# Designing an antibody against a DUF3768 protein

The target is a DUF3768 domain-containing protein from the Rhizobium/Agrobacterium group, possibly one domain of the full protein. The modelled site spans several strands, nearby loops and parts of helices.

Target sequence: MEKVVDPKIFRIRYLNDELRTEGSCRNGRVVAAGRLAQEHEKIGAVAAAVAAFDEWSDGDDPYGEHDFGKLDVDGEAVIWKIDYFSLDELHGSDHPEDPNVTVRILTLMFAEDY

Starting antibody Fv: VH: QVQLQESGPGLVAPSQSLSITCTVSGFSLTAHDVNWVRQPPGKGLEWLGMITLIGGFYYNSALKSRLSISKDNSKSQVFLKMNSLHTDDTARYYCARGPFRDLEYWGQGTTLTVSS VL: DIVLTQSPASLSASVGETVTITCRASGNIYGQLAWYQQKQGKSPQLLVYSASKLADGVPSRFSGSGSGTQYSLKINSLQPEDFGSYYCQHEYRGLYTFGGGTKLEIK

In silico complex, binder last:
């Protein structure tokens, strides 16, 4: 547990959790990658399981931003991660806490693809 | 099996541009981020930048104005371009791939010498 | 931005000795630290991730520890193949940072 927490981290966590749990946020979107992108029938179940994810660990979530996790979905290992880009979608954002200048992308994939 | 291999010009004059290619096999560039790291002779490792699986970029802030990373997913190639070369850019250049946050797979590296 | 400071910069030790290399972060990195070994003329190889977890195939004489801003790599019963350079590394928001390295020479 963090003893002193940067307020920016809580704002980032809030935005990341909104995208993950609700499937959308301002300048946010969800994508599938690798084999999951081709197995359309599984995307919904993976997205739902990721939305319900609550097993945060210091190894996978050291800053508490809620930007990465691993879980099992129907016997298959799944990884999800969030990237923060500037509005041009080409460069990492300098302000991931500000959804007006950050494009937030949640990627879902099977762990074998990562 | 996962492999990365760098190729580049070897020797370049100051003020010119560098282009190095990382050719990958055993994985898809649409599923993995790829990083560039360099190491001057006798010195330590310096991270240069990363291109993400979805085509976004993260760059070392000190080099950002001179760096460009791109890829061609269908050719399994990642490209590093650096402009306005200095003799201080002499180094061995590596491409490397994680899992997330770690760099488990590295190429052999290719040496760039910047000399007149 | 996080800066990683390794010490010592170089170190000589005999086979069979135990050595400890340190990595200090400029701010809390919450155990998100990797260690790499680089033998002369070779690419770096991942040794430790998440501060204390050994990568596959790494001998158990290597161990990582630490929390907050202070991290260590310990090599028990040093072997001739352990000479080379060691680097710590941290990643945050897509940005990677390496320590300056520690050169280990075996007598």
């Amino acid at each position: 547990m963090e003893k002193v927490v940067d307020p920016k981290i809580f704002r980032i966590r809030y935005l990341n959790d909104e995208l993950r749990t609700e499937g959308s946020c301002r300048n946010g979107r969800v994508v599938a990658a690798g084999r999951l992108a081709q197995e359309h029938e599984k995307i919904g179940a993976v997205a739902a399981a990721v939305a319900a994810f609550d097993e945060w660990s210091d190894g996978d979530d050291p800053y508490g931003e809620h930007d990465f996790g691993k879980l099992d979905v129907d016997g298959e290992a799944v990884i999800w991660k969030i990237d923060y880009f500037s509005l041009d979608e080409l460069h990492g954002s300098d302000h991931p806490e500000d959804p007006n200048v950050t494009v937030r992308i949640l990627t879902l994939m099977f762990a074998e693809d990562y | 099996q996962v492999q990365l291999q760098e190729s580049g010009p070897g020797l370049v004059a100051p003020s010119q541009s560098l282009s190095i290619t990382c050719t990958v096999s055993g994985f898809s560039l649409t599923a993995h981020d790829v990083n560039w790291v360099r190491q001057p002779p006798g010195k330590g490792l310096e991270w240069l930048g990363m291109i993400t699986l979805i085509g976004g970029f993260y760059y070392n802030s000190a080099l950002k104005s001179r760096l460009s990373i791109s890829k061609d997913n269908s050719k399994s190639q990642v490209f590093l371009k650096m402009n306005s070369l200095h003799t201080d850019d002499t180094a061995r250049y590596y491409c490397a791939r994680g899992p997330f946050r770690d760099l488990e797979y590295w190429g052999q590296g290719t040496t760039l010498t910047v000399s007149s | 931005d996080i800066v990683l400071t390794q010490s010592p910069a170089s170190l000589s030790a005999s086979v069979g000795e135990t050595v400890t290399i340190t990595c200090r972060a400029s701010g809390n990195i919450y155990g998100q630290l990797a260690w790499y070994q680089q033998k002369q003329g070779k690419s770096p190889q991942l040794l430790v991730y998440s501060a204390s977890k050994l990568a596959d195939g790494v001998p158990s004489r290597f161990s990582g520890s630490g929390s907050g801003t202070q991290y260590s790599l310990k090599i028990n019963s040093l072997q001739p193949e352990d000479f080379g350079s060691y680097y710590c590394q941290h990643e945050y928001r897509g940005l990677y940072t390496f320590g300056g390295g520690t050169k280990l020479e075996i007598k």

Numbering runs sequentially along each chain. Every structure and binding effect described here comes from computation, not experiment. Each round is compared with the parent sequence, the best design so far. The starting antibody has no reliably predicted placement on the target.

## CDR-H1, CDR-H2 and CDR-L1

What happens when round 1 pairs heavy-chain D33→E / light-chain Y30→L? Computed binding goes down, and both mutations are dropped. One lengthens an acidic side chain and the other removes an aromatic ring, but neither design docks convincingly, so contacts cannot explain the difference.

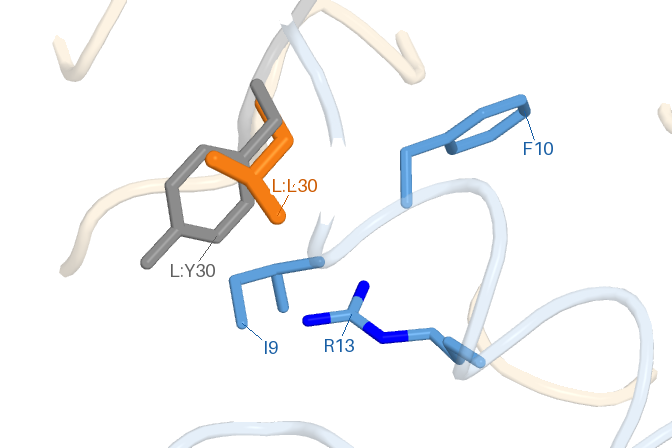
Light-chain Y30→L near target I9, F10 and R13, with the old binder laid onto the new pose, the old side chain gray, the new one orange and target residues blue. These views use one predicted model apiece and draw its polar contacts as dashes; the discussion ignores those that don't recur across predictions.

How does heavy-chain F57→A, in CDR-H2, fare in round 2? It is predicted to boost binding greatly and is kept. A credible pose emerges, with A57 making backbone-to-backbone hydrogen bonds to target L90 and G92. Removing the ring may let the two backbones approach each other.

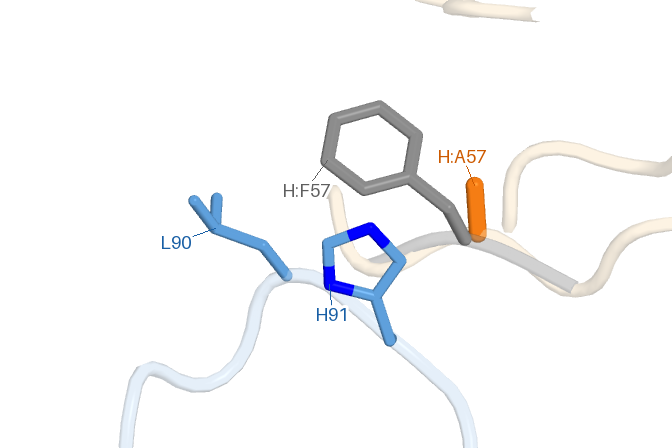
Heavy-chain F57→A beside target L90 and H91.

What comes of heavy-chain A31→L / light-chain Q32→V in round 3? Computed binding goes up, and both are carried forward. In CDR-H1, alanine contacts only target D113, while leucine also reaches nonpolar A33 and M109. Valine, like glutamine, rests against target P62, and light-chain R93 loses its salt bridge to target E65. Better hydrophobic contact is plausible, but neither mutation can be credited separately.

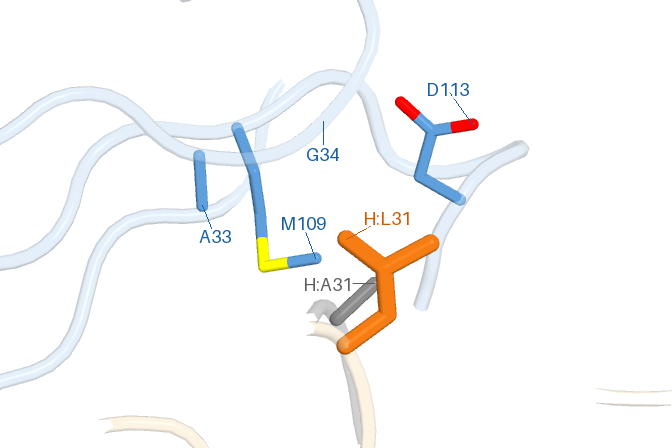
Heavy-chain A31→L among target A33, G34, M109 and D113.

## Heavy-chain positions 58 and 99

Round 4 tries heavy-chain Y58→Q in CDR-H2; what follows? Computed binding goes down sharply, so tyrosine stays. It hydrogen-bonds to target D83 and the Y84 backbone and lies against F85 and G92, whereas glutamine keeps only G92. The lost interactions apparently outweigh a restored salt bridge from light-chain R93 and a new contact between heavy-chain L31 and target G34.

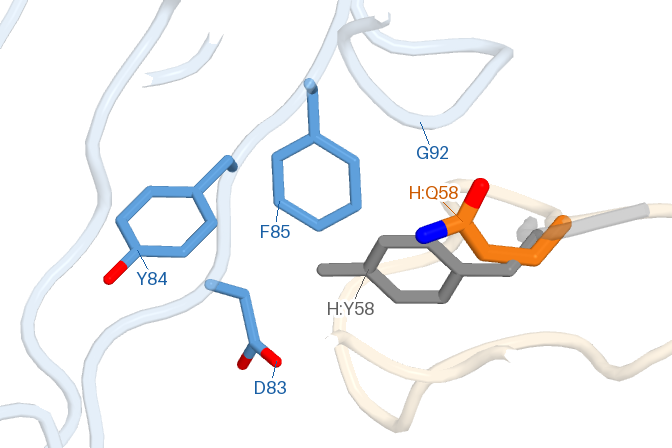
Heavy-chain Y58→Q with target D83, Y84, F85 and G92.

What does heavy-chain P99→K do in round 5? This CDR-H3 mutation is predicted to boost binding and joins the parent sequence. Proline only grazes target Y114, while lysine hydrogen-bonds to it through its backbone. The benefit may come from freeing the backbone of proline's ring rather than from adding charge.

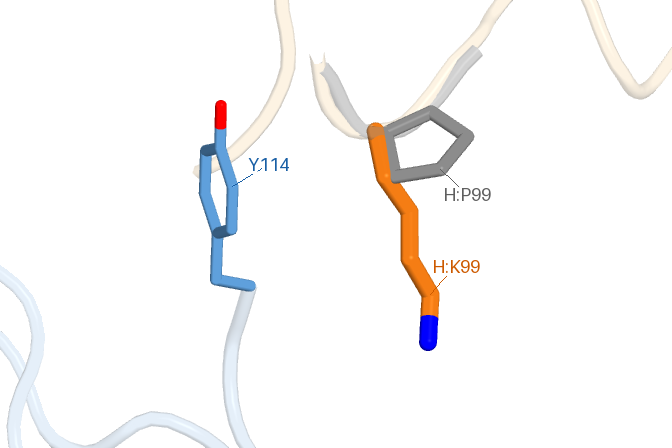
Heavy-chain P99→K next to target Y114.

Where does heavy-chain Y58→P / K99→P lead in round 6? Computed binding goes down steeply, and the pair is discarded. The pose becomes unreliable, leaving no assurance of the tyrosine's contacts with target Y84, F85 and G92 or the lysine's bond to Y114. Reversing round 5 probably contributes, and proline at 58 may also distort CDR-H2.

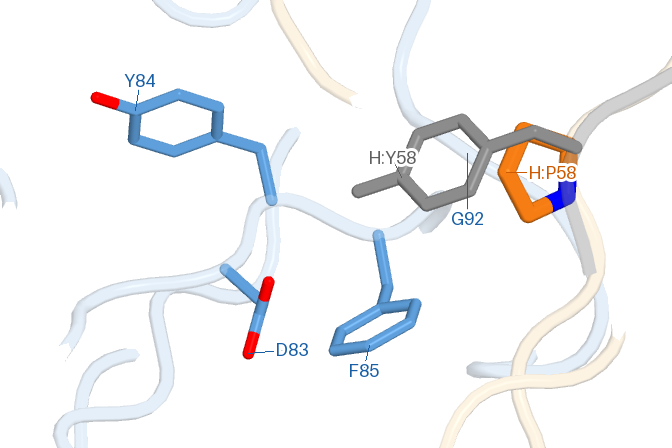
Heavy-chain Y58→P near target D83, Y84, F85 and G92.

And heavy-chain Y58→K alone, in round 7? It is predicted to diminish binding and is set aside. Like glutamine, lysine retains target G92 but loses F85 and the bond to the Y84 backbone. A new contact between heavy-chain F100 and target D60 seems insufficient compensation.

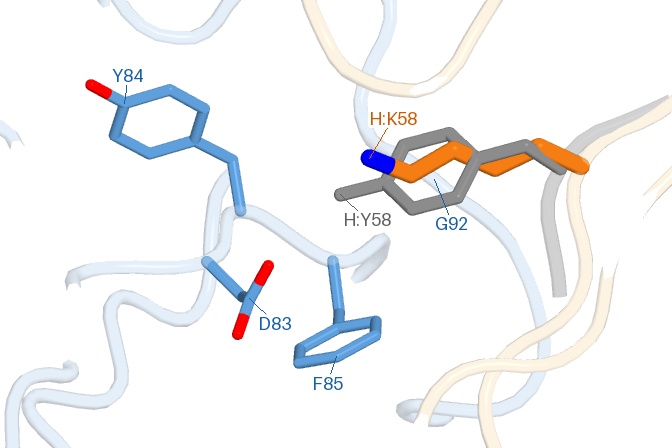
Heavy-chain Y58→K alongside target D83, Y84, F85 and G92.

## CDR-H2 and the loops around target P62 and Y63

What is the effect of heavy-chain A57→Y in round 8? Computed binding goes down, so alanine remains. Tyrosine preserves the backbone bonds to target L90 and G92 and adds contact with L90 and H91, so the contacts alone do not explain the decline. Since phenylalanine also does worse than alanine, a ring here may strain the fit.

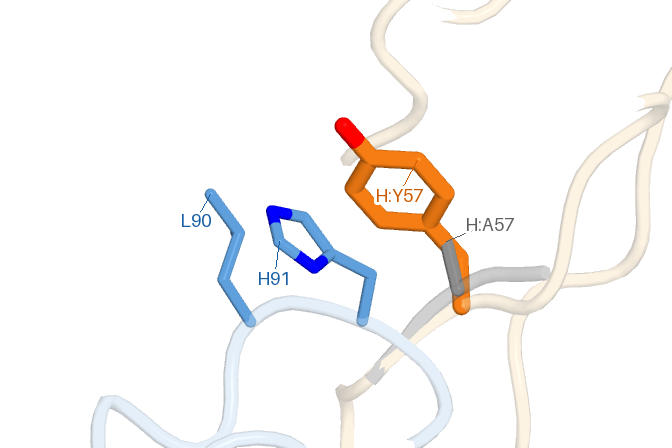
Heavy-chain A57→Y by target L90 and H91.

How does the interface respond to heavy-chain G55→S in round 9? Computed binding is about unchanged, and the parent sequence stands. Glycine merely brushes target E89 and serine has no lasting target contact, suggesting a peripheral position. Elsewhere, light-chain H90 gains contact with target Y63.

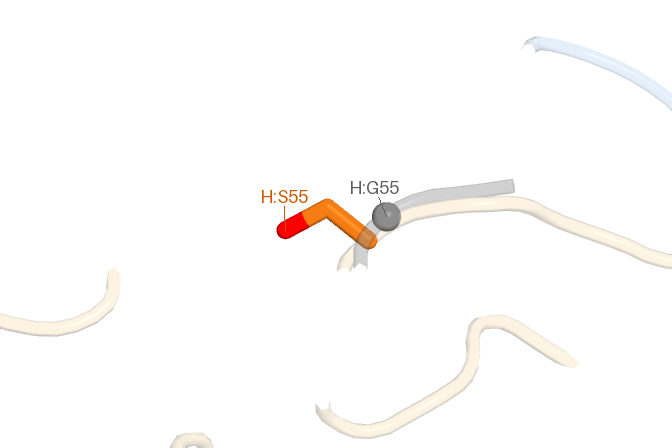
Heavy-chain G55→S, with no target residue close enough to be drawn.

Round 10 combines heavy-chain Y58→K / R101→H; with what result? The pair is predicted to diminish binding severely and is dropped. No dependable pose remains. Y58→K alone does less harm, which suggests that CDR-H3's R101, lying against target P62 in the parent sequence, gives support that the shorter histidine cannot.

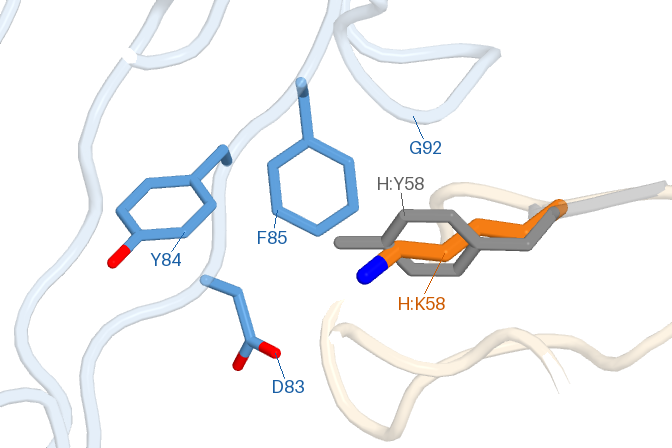
Heavy-chain Y58→K, one of this round's mutations, with target D83, Y84, F85 and G92.

What about heavy-chain G56→Y / light-chain I29→F in round 11? Computed binding goes down a long way, and neither is kept. Glycine skims target F85, E89 and L90; tyrosine hydrogen-bonds to R29 and E89 and presses against F85, E89 and I105. However, heavy-chain A57 loses its backbone bond to target L90, and heavy-chain L31 loses target M109. Either residue at light-chain 29 only grazes target Y63. The tyrosine may displace its neighbours, though this round cannot separate the mutations.

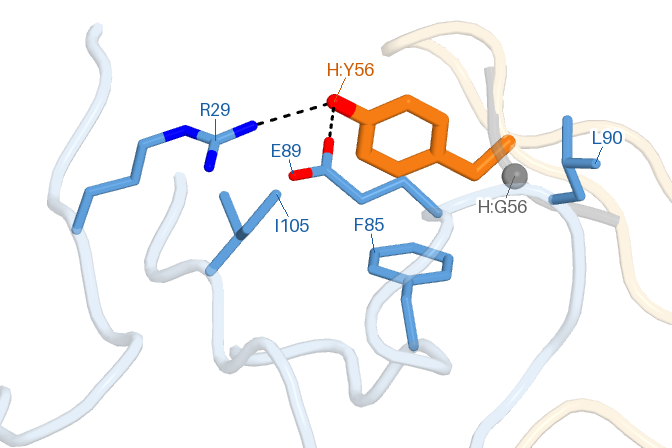
Heavy-chain G56→Y amid target R29, F85, E89, L90 and I105.

What does round 12 show for light-chain Y30→F, in CDR-L1? It is predicted to leave binding much the same and is not adopted. Both rings lie against target P62 and Y63. Phenylalanine adds target K3, and light-chain H90 picks up target Y63. The hydroxyl appears dispensable.

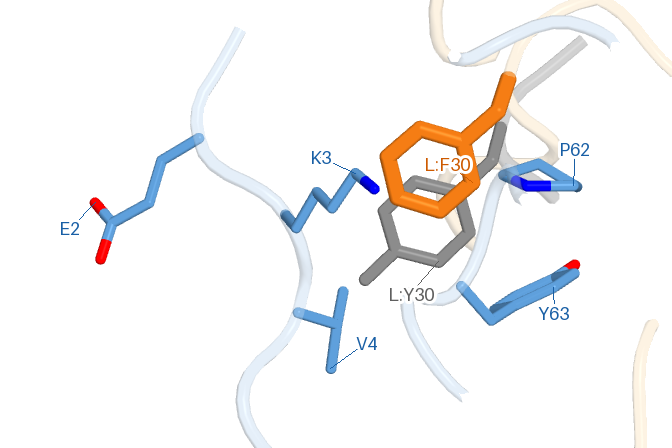
Light-chain Y30→F near target K3, P62 and Y63.

## The surface around target F85

How does heavy-chain I54→L, in CDR-H2, perform in round 13? Computed binding goes up, and leucine enters the parent sequence. Both isomers nestle against target F85 and I105, while heavy-chain Y58 now loses its F85 contact. No added contact explains the gain; leucine's branching may simply fit this hydrophobic patch better.

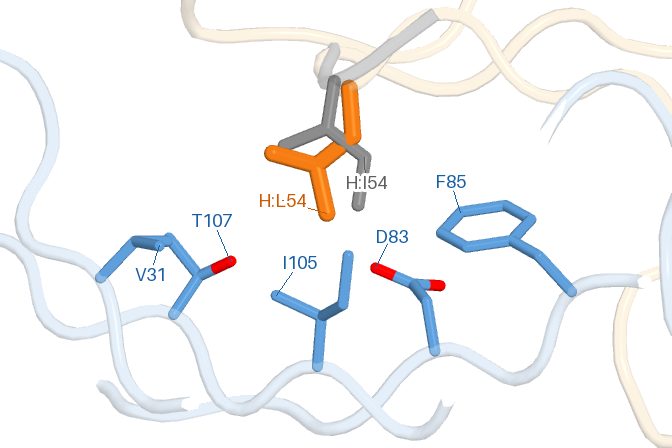
Heavy-chain I54→L with target V31, F85, I105 and T107.

What happens with heavy-chain G56→Y by itself in round 14? It is predicted to diminish binding drastically, so glycine stays. Its faint contacts with target F85, E89, L90 and H91 give way to an uncertain pose. Tyrosine alone is thus enough to do harm, perhaps because the loop needs glycine's small size or backbone freedom.

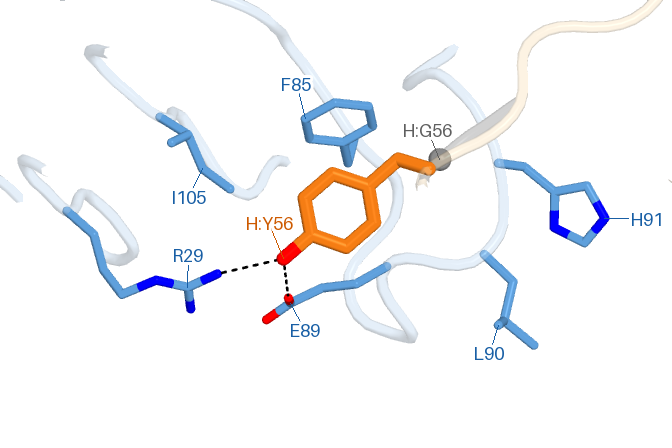
Heavy-chain G56→Y near target R29, F85, E89, L90, H91 and I105.

Round 15 makes heavy-chain T52→I, also in CDR-H2; how does it compare? Computed binding goes down heavily, and threonine is retained. Both residues touch target F85, but isoleucine also meets D83. Placing a larger nonpolar group against that carboxylate may be costly, as may losing threonine's hydroxyl.

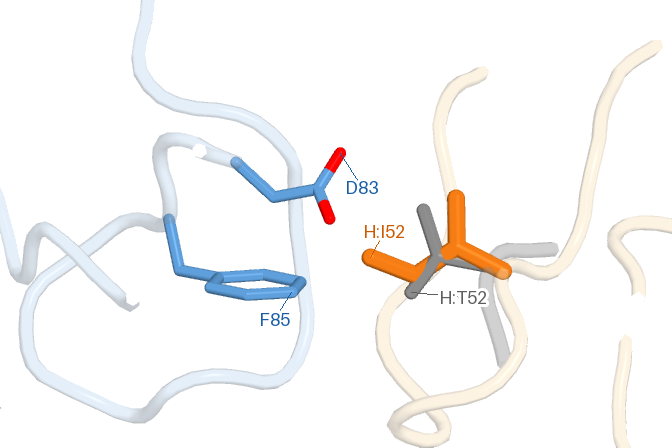
Heavy-chain T52→I beside target D83 and F85.

What does heavy-chain Y58→R bring in round 16? Computed binding holds roughly level, and the parent sequence keeps tyrosine. Arginine maintains contact with target G92 and trades the Y84 backbone bond for a salt bridge to D94. That bridge, which neither glutamine nor lysine forms, may offset the loss, although those two were tested on earlier parent sequences.

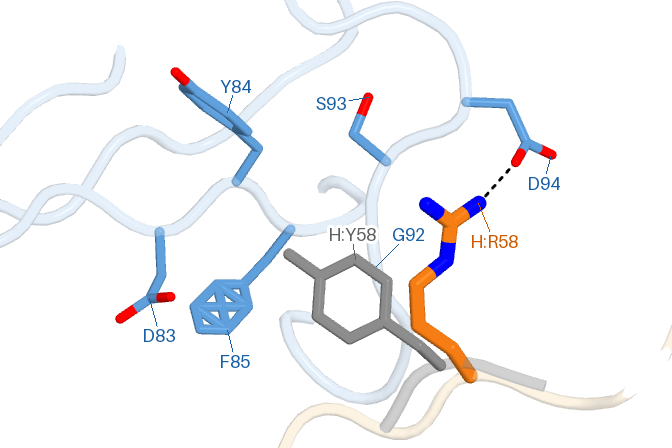
Heavy-chain Y58→R with target Y84, F85, G92 and D94.

## The whole interface

The best design comes from round 13 and carries heavy-chain A31→L / I54→L / F57→A / P99→K and light-chain Q32→V. Its computed binding is far above the start's, and its interface is confidently predicted.

Final sequence: VH: QVQLQESGPGLVAPSQSLSITCTVSGFSLTLHDVNWVRQPPGKGLEWLGMITLLGGAYYNSALKSRLSISKDNSKSQVFLKMNSLHTDDTARYYCARGKFRDLEYWGQGTTLTVSS VL: DIVLTQSPASLSASVGETVTITCRASGNIYGVLAWYQQKQGKSPQLLVYSASKLADGVPSRFSGSGSGTQYSLKINSLQPEDFGSYYCQHEYRGLYTFGGGTKLEIK

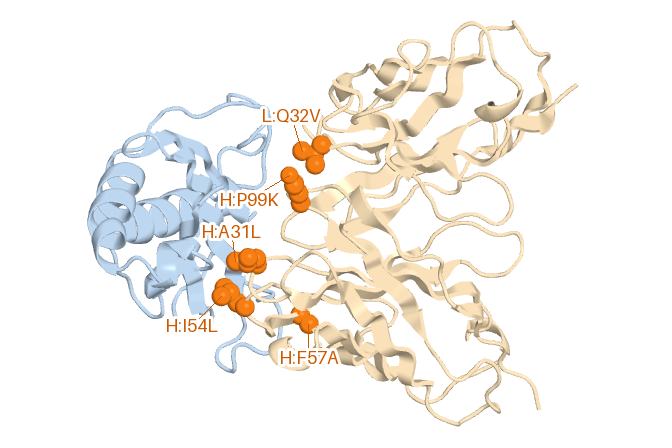
The final complex, with the target pale blue, the binder pale orange and side chains that differ from the start as orange spheres.

The predictions favor a closely fitted heavy-chain CDR-H2: threonine at 52 against target F85, leucine at 54 against F85 and I105, glycine at 56, and alanine at 57, whose backbone pairs with target L90 and G92. Position 58 suits tyrosine bonding to the target's Y84 backbone, or arginine reaching D94.

Elsewhere on the heavy chain, they favor L31 against target A33 and M109, R101 against P62, and lysine over proline at 99, although its Y114 bond is not evident in the final model. Untested heavy-chain residues also take part: H32 meets target D113 and Y114, F100 meets D60 and F68, and K64 forms a salt bridge with D94.

On the light chain, either ring tried at 30 suits target P62 and Y63, with V32 also against P62. Light-chain H90 and Y92 engage target Y63, and R93 again bridges to E65.

The modelled results argue against aromatic bulk at heavy-chain 56 and 57, isoleucine at 52, glutamine or lysine at 58, and probably proline at 58 and histidine at 101. Added contacts alone do not assure better predicted binding to this target.